# Mutating a minibinder against an Immunity 22 family protein

The target is an Immunity 22 family protein from a Planctomycetales bacterium, possibly a single domain of it. The site consists mostly of loops, rich in acidic side chains with some aromatic and aliphatic ones among them.

Target sequence: MLINDAHIWVAHFESEDALEQYMEETYDEDNDDAPISQFAADQGQAFYDHDLVYAQFHDSPTARALVEGWGFPEESVATVVQAIVELNAPNANVCFVADKDEFDQPCSIKGNGYELWYVGQFDGCSM

Starting binder, 63 residues: MEEEILLFIKLGYINPRALRRFIKKVLRKMPPGMDPEEKRRIVREALREKLERRMEIIERLEQ

Backbone model:
């Protein structure tokens, strides 16, 4: 298992290319506090381990489509899907998953041309 | 351990800039005044776990 008891966000991005730019990592050799990506910056931290954070773009997905395919047990998928349905997250087309220990204060963010909704941390969402 | 890290860097299995930031994250979580030998032990254990994750990911990609 690489990811255990994941933090989950859903998001709307205008395109897969916009998501790729959002997640693009750079490592400033002169400033260890420079965020490695816009995702890191939005989550209020400089760094996360690339091997413990994943994002997936979908074309016009259902809430279930956002969550299935990560390899979570069906019980865990159902719990996350219910939480997404209870959020008002219109046109969500991206899902982020991250290991429980990789983010201190995960949060929802609205930016220029995108929005992230933090769904929660889910025991059993392991992959 | 150090030989494995250098080999992974040479083979492109691990990004040395990301690894440096990973080590700094491990060090920043340590309480102030910790014994230097204990610091070294914790860093080595975190590096071993990181290498194991990298190898697992690489093996999955080669399947």
């Amino acid at each position: 298992m690489l990811i255990n008891d994941a933090h989950i966000w859903v998001a709307h991005f205008e395109s897969e290319d916009a998501l790729e730019q959002y997640m693009e990592e750079t490592y400033d050799e002169d400033n260890d506090d420079a965020p490695i990506s816009q995702f890191a910056a939005d989550q209020g931290q400089a760094f996360y381990d690339h091997d413990l954070v994943y994002a997936q773009f979908h074309d016009s997905p259902t809430a279930r489509a956002l969550v299935e395919g990560w390899g979570f047990p069906e019980e865990s998928v159902a719990t996350v899907v219910q939480a997404i349905v209870e959020l008002n997250a219109p046109n969500a087309n991206v899902c982020f998953v991250a290991d429980k220990d990789e983010f201190d204060q995960p949060c929802s963010i609205k930016g220029n041309g995108y929005e992230l909704w933090y769904v929660g941390q889910f025991d059993g969402c392991s992959m | 351990m150090e030989e494995e890290i250098l080999l992974f860097i040479k083979l492109g299995y691990i990004n040395p800039r990301a690894l440096r930031r990973f080590i700094k994250k491990v060090l920043r979580k340590m309480p102030p005044g910790m014994d230097p030998e204990e610091k070294r032990r914790i860093v080595r254990e975190a590096l071993r776990e990181k290498l194991e994750r990298r190898m697992e990911i690489i093996e999955r990609l080669e399947q």

Binder helix 2 faces target Y27, E29, D32, D33, F47 and E102, while helix 3 faces target L2, D49, D51 and L52. All structures and binding effects here are a model's best guesses, not measurements. Each mutant is made from the parent, the best design so far.

## 1. R17L, R21Y, E56I

Relative to the parent, this mutant is predicted to bind better. On helix 2, L17 gives up a salt bridge but stays against target Y27 and E29. Y21 keeps arginine's contacts with target Y27, D32 and F47, adds I36, and hydrogen-bonds to the backbone of target D28, N31 and A34. On helix 3, I56 settles against target L2, which glutamate only grazed. Better nonpolar contact may explain the gain. All three mutations carry forward.

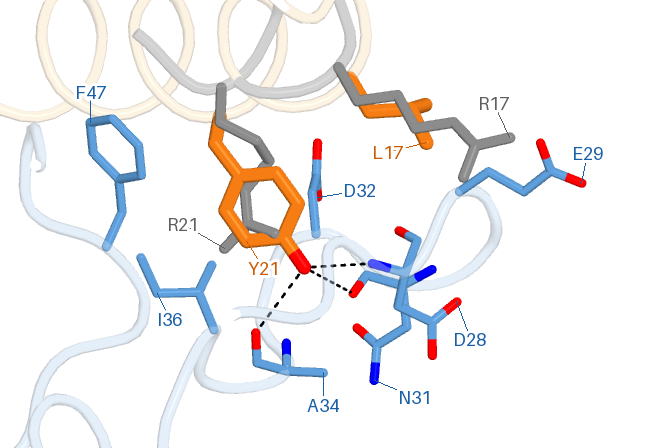
R21Y and R17L near target E29, D32, I36 and F47, with old side chains gray, new ones orange and target residues blue. Each close-up shows one of several predicted models, with close polar atoms joined by dashes; the discussion ignores those that don't recur across predictions.

## 2. R20E, R54Q

With R20E and R54Q in place, the binder is predicted to underperform the parent. E20 loses arginine's hydrogen bond to the target E29 backbone, and Q54 reduces a salt bridge with target D51 to a hydrogen bond. Both remove positive charge facing an acidic surface, a plausible cost. The parent stays.

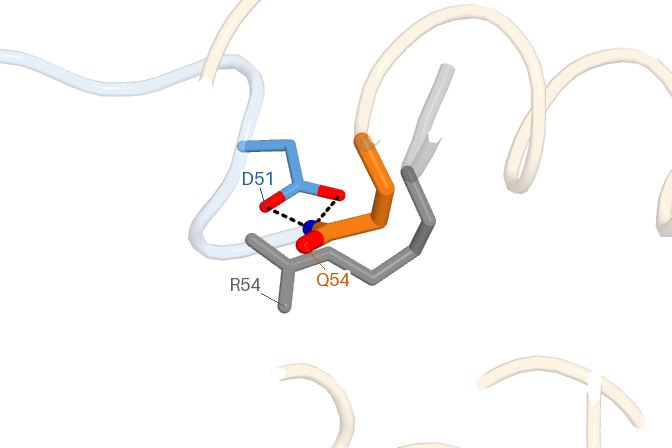
R54Q beside target D51.

## 3. Y21S, R28K, I56L

Given Y21S, R28K and I56L, the model expects essentially unaltered binding. S21 retains only target F47 from tyrosine's broad footprint, K28 on helix 2 drops the salt bridge with target D33, and L56 leaves target L2. The contacts do not explain why these losses are tolerated. The parent is kept.

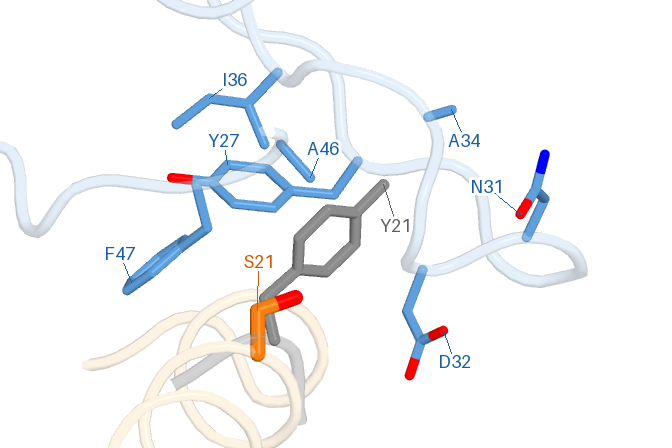
Y21S among target Y27, D32, I36 and F47.

## 4. A18Y, R28D

For A18Y with R28D, the model expects binding to fall. On helix 2, Y18 extends alanine's contact with target Y27 to F47, D49 and H50. However, D28 cannot pair with target D33, and binder K24, K25 and I56 each lose an interaction. The bulky ring may displace its neighbors. Neither mutation is kept.

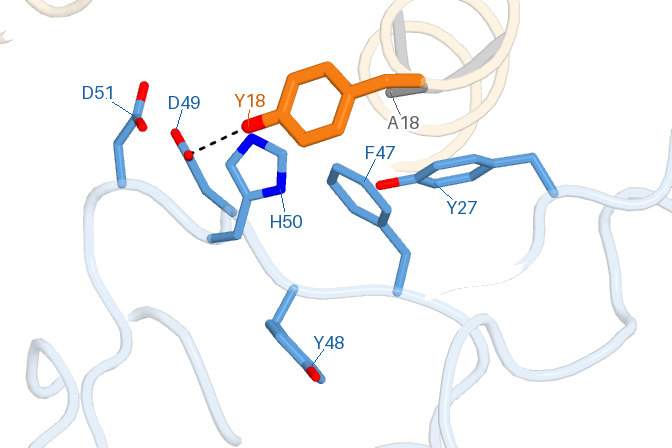
A18Y near target Y27, F47, D49 and H50.

## 5. K25Q, I56Y, I57K

Against the target, this mutant is predicted to perform on par with the parent. Q25 on helix 2 still touches target F47 but loses lysine's bonds to target E102. On helix 3, Y56 stays against target L2, and K57 adds a salt bridge with target D51 and a hydrogen bond to target Y54. Gains and losses may cancel, and the parent stands.

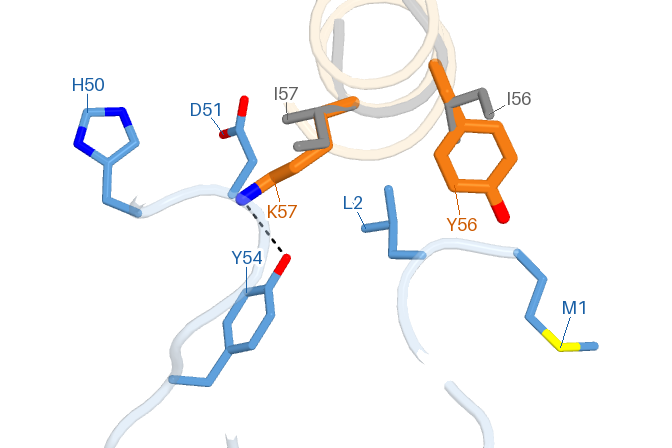
I57K and I56Y near target L2, D51 and Y54.

## 6. R20E, R28K, R53W

Relative to the parent, this mutant is predicted to bind far worse. E20 again lets go of target E29, and K28 only brushes target D33. On helix 3, R53 lies against target L2 and L52 while pairing with D49, whereas W53 reaches only target M1. Tryptophan probably cannot replace that combination of flexible chain and charged tip. The mutant is dropped.

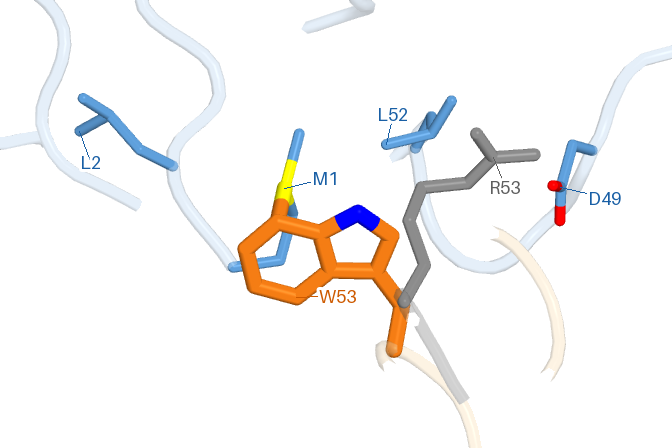
R53W near target M1, L2, D49 and L52.

## 7. R20S, R28Y, R60N

With these mutations in place, the binder is predicted to underperform the parent. S20 loses the target E29 backbone, Y28 loses target D33, and N60 loses a glancing contact with target L2 and M127. Removing three arginines likely weakens attraction to the acidic site, so the parent remains.

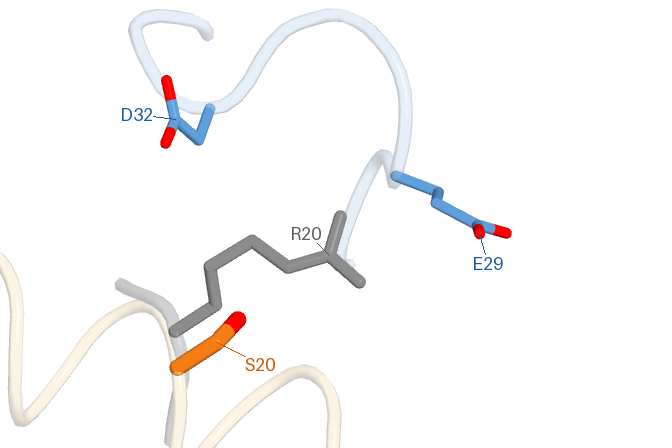
R20S near target E29 and D32.

## 8. A18N, D35S

Given A18N and D35S, the model expects improved binding. N18 keeps alanine's contact with target Y27, hydrogen-bonds to it and also reaches target F47. Binder K29 gains a salt bridge with target D104. Loop position 35 makes no lasting contact before or after, but removing its negative charge could also help. This mutant becomes the parent.

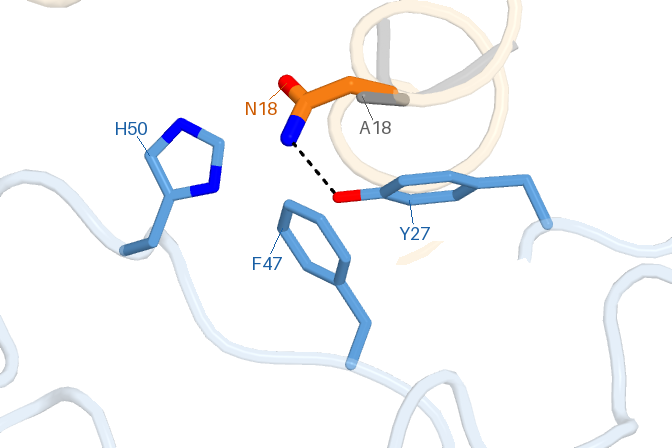
A18N beside target Y27, F47 and H50.

## 9. L17S, K25R, I56S

For L17S, K25R and I56S, the model expects binding to fall. S17 trades leucine's nonpolar contact with target E29 for a hydrogen bond, and S56 no longer reaches target L2. R25 keeps the salt bridge with target E102 but loses the bond to its backbone. The small serines probably cover too little surface. Nothing carries forward.

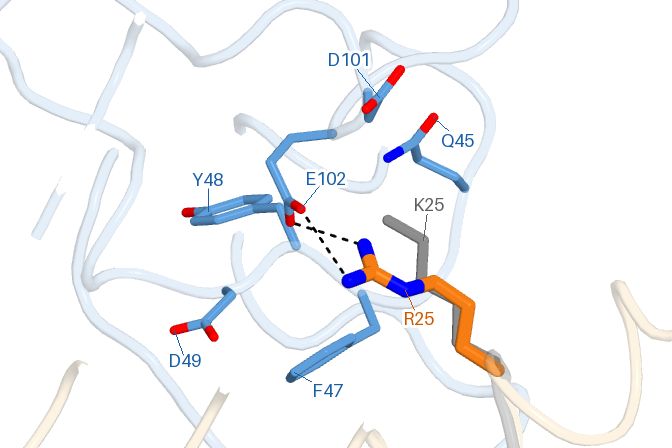
K25R near target F47, D101 and E102.

## 10. N18Q, K50R, R54H

Against the target, this mutant is predicted to perform far worse than the parent. The longer Q18 still touches target Y27 but loses both the hydrogen bond and the contact with target F47. On helix 3, R50 preserves lysine's salt bridge with target D49, while H54 offers target D51 only a hydrogen bond. Positions 18 and 54 are the likelier causes. The parent stays.

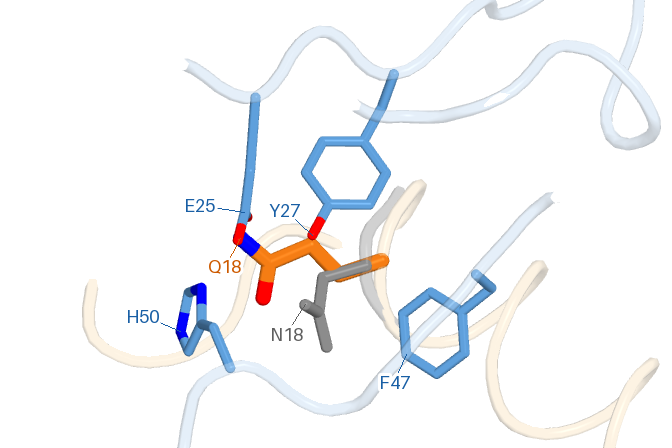
N18Q near target Y27, F47 and H50.

## 11. R20Y, R28H, K50A

Relative to the parent, this mutant is predicted to bind far worse, and the model cannot place it reliably. The mutations remove side chains that form salt bridges with target D32, D33 and D49, respectively. Losing charge on both helices may be too much, though the new contacts are unknown. The mutant is discarded.

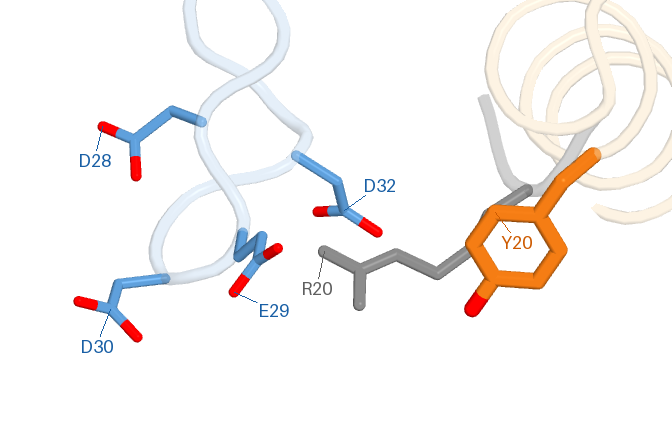
R20Y near target D28, E29, D30 and D32.

## 12. N15M, Y21N, K29Y

With these mutations in place, the binder is predicted to fall far short of the parent, and its position is uncertain. In the parent, loop residue N15 skims target Y27, Y21 nestles among the target's loops, and K29 on helix 2 engages target D101 and D104. Since mutant 3 tolerates a small residue at 21, losing the ring may not be the whole explanation. The parent is retained.

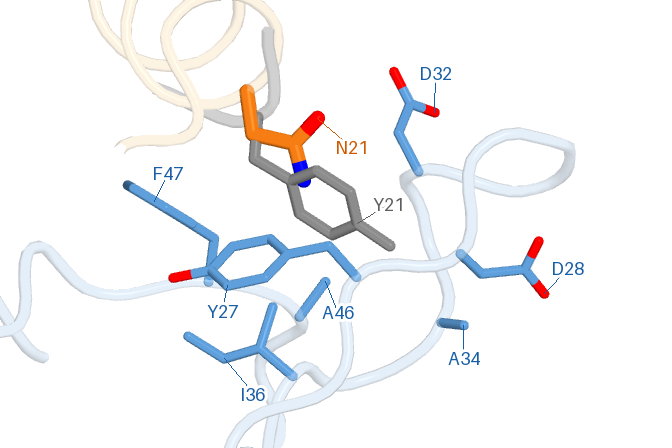
Y21N among target Y27, D32, I36 and F47.

## 13. N18V, Y21S, R53E

Given N18V, Y21S and R53E, the model expects greatly diminished binding and finds no trustworthy arrangement. Valine's side chain cannot hydrogen-bond to target Y27, serine lacks tyrosine's reach, and glutamate puts a negative charge where arginine pairs with target D49. Y21S is tolerated in mutant 3, which casts more suspicion on the other two. None is kept.

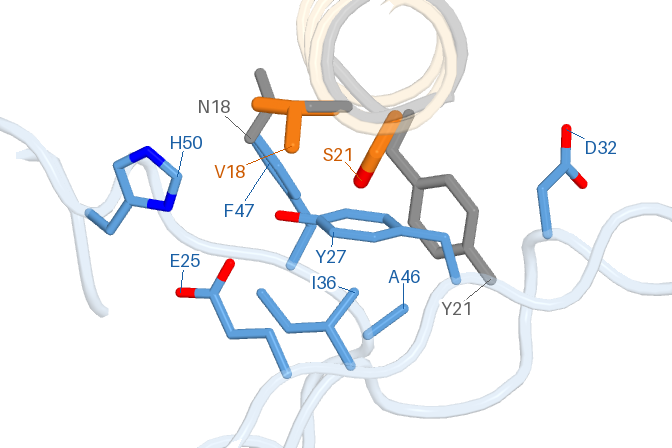
Y21S and N18V, overlaid on the parent's pose, near target Y27, I36 and F47.

## 14. L17I, R60K

For L17I with R60K, the model expects binding to fall sharply. I17 touches target Y27 and E29 just as leucine does, and K60 loses only a faint contact with target L2. Binder R20 loses its salt bridge with target D32, and binder Y21 its bond to the target A34 backbone. These changes hardly explain so large a drop. The parent stands.

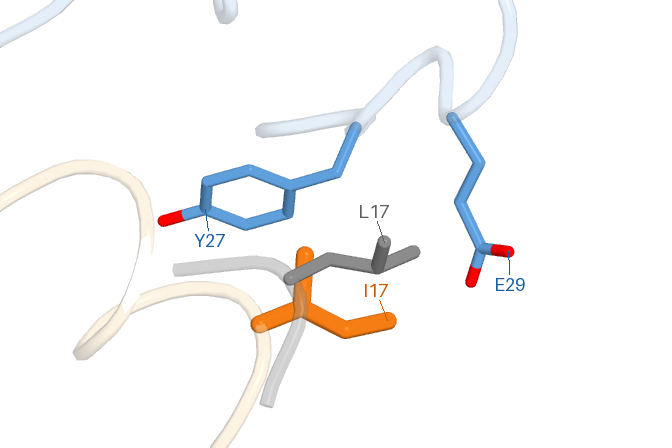
L17I beside target Y27 and E29.

## 15. Y21R, F22M

Against the target, this mutant is predicted to perform worse than the parent. R21 returns to its starting contacts, giving up target I36, and binder R20, K24 and K25 lose the interactions they gained in mutant 1. M22 on helix 2 still touches target F47, but without an aromatic ring. Tyrosine may position the helix better than arginine, although F22M could contribute. Both mutations are dropped.

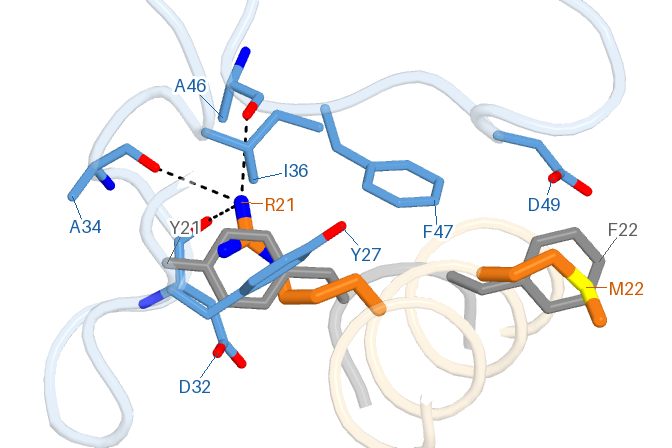
Y21R and F22M near target Y27, D32, I36 and F47.

## 16. F22N, K24R

Relative to the parent, this mutant is predicted to bind far worse. N22 stays beside target F47 and adds a hydrogen bond to target D49. R24 on helix 2 keeps the salt bridge with target D32 but not D33, and binder L17 and R20 disengage from target E29. The new polar bonds apparently do not make up for the lost ring and loosened grip. The parent remains.

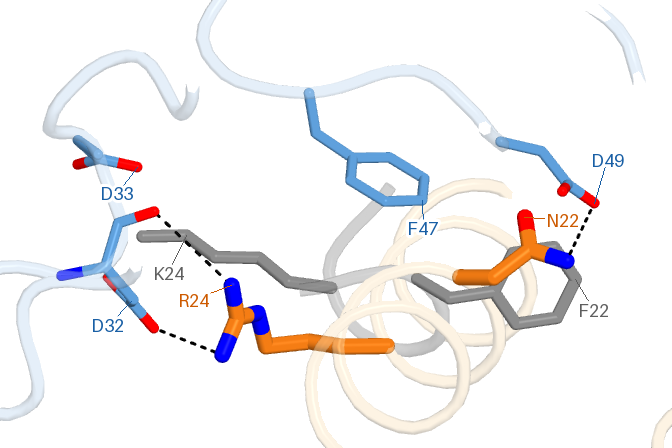
K24R and F22N near target D32, D33, F47 and D49.

## 17. L17F, K24R, K25R

With these mutations in place, the binder is predicted to underperform the parent. F17 keeps leucine's partners. R24 swaps the salt bridge with target D32 for a backbone hydrogen bond, and R25 again misses the target E102 backbone. Charge is unchanged, so side-chain shape is the likelier problem. Nothing carries forward.

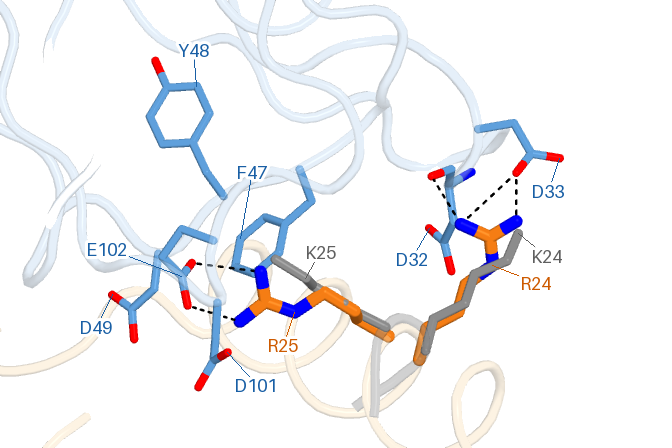
K25R and K24R near target D32, D33, F47 and E102.

## 18. K25F, R28E

Given K25F and R28E, the model expects improved binding. F25 gives up lysine's polar bonds and rests against target F47 and E102. E28 replaces a salt bridge with a like charge near target D33, and binder K29 loses target D104. Aromatic contact plausibly outweighs these costs, though neither mutation is tested alone. This mutant becomes the parent.

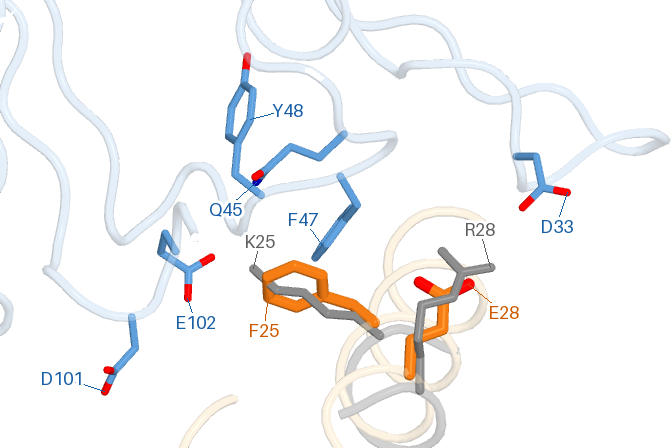
K25F and R28E near target D33, F47 and E102.

## 19. N15I, L17D, R60Y

For N15I, L17D and R60Y, the model expects binding to fall steeply. I15 and Y60 lose what were only marginal contacts. D17 still touches target Y27 but leaves target E29, possibly through charge repulsion, and binder N18 loses its hydrogen bond to target Y27 and its contact with F47. The parent is kept.

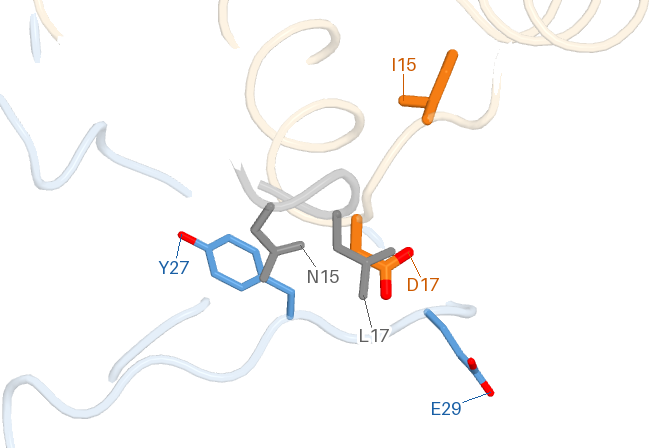
L17D and N15I near target Y27 and E29.

## The final design

Mutant 18 is the best overall, with a confidently modelled interface and far better predicted binding than the start. It carries R17L, A18N, R21Y, K25F, R28E, D35S and E56I.

Final sequence: MEEEILLFIKLGYINPLNLRYFIKFVLEKMPPGMSPEEKRRIVREALREKLERRMIIIERLEQ

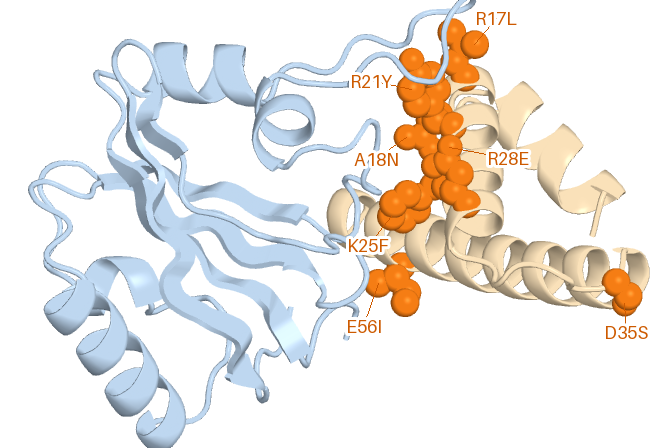
The final complex, with the target pale blue, the binder pale orange and side chains that differ from the start as orange spheres.

## What this target wants

The predictions favor uncharged side chains on helix 2 against target Y27 and F47: leucine at 17, asparagine at 18, tyrosine at 21, and phenylalanine at 22 and 25. Position 21 tolerates serine in one combination. On helix 3, isoleucines at 56 and 57 cover target L2, with some room for substitution.

Around these, the predictions favor positive charges that meet the target's acids: binder R20 and K24 at target D32 and D33, and binder K50, R53 and R54 at target D49 and D51. Position 28 can do without its salt bridge.

The changes to avoid are removing arginine at 20, 53 or 54, and replacing L17, N18, F22 or K24, even conservatively. Every mutant lacking R60 also does worse, despite its slight contact. Because mutations always come in groups, each of these preferences is an inference.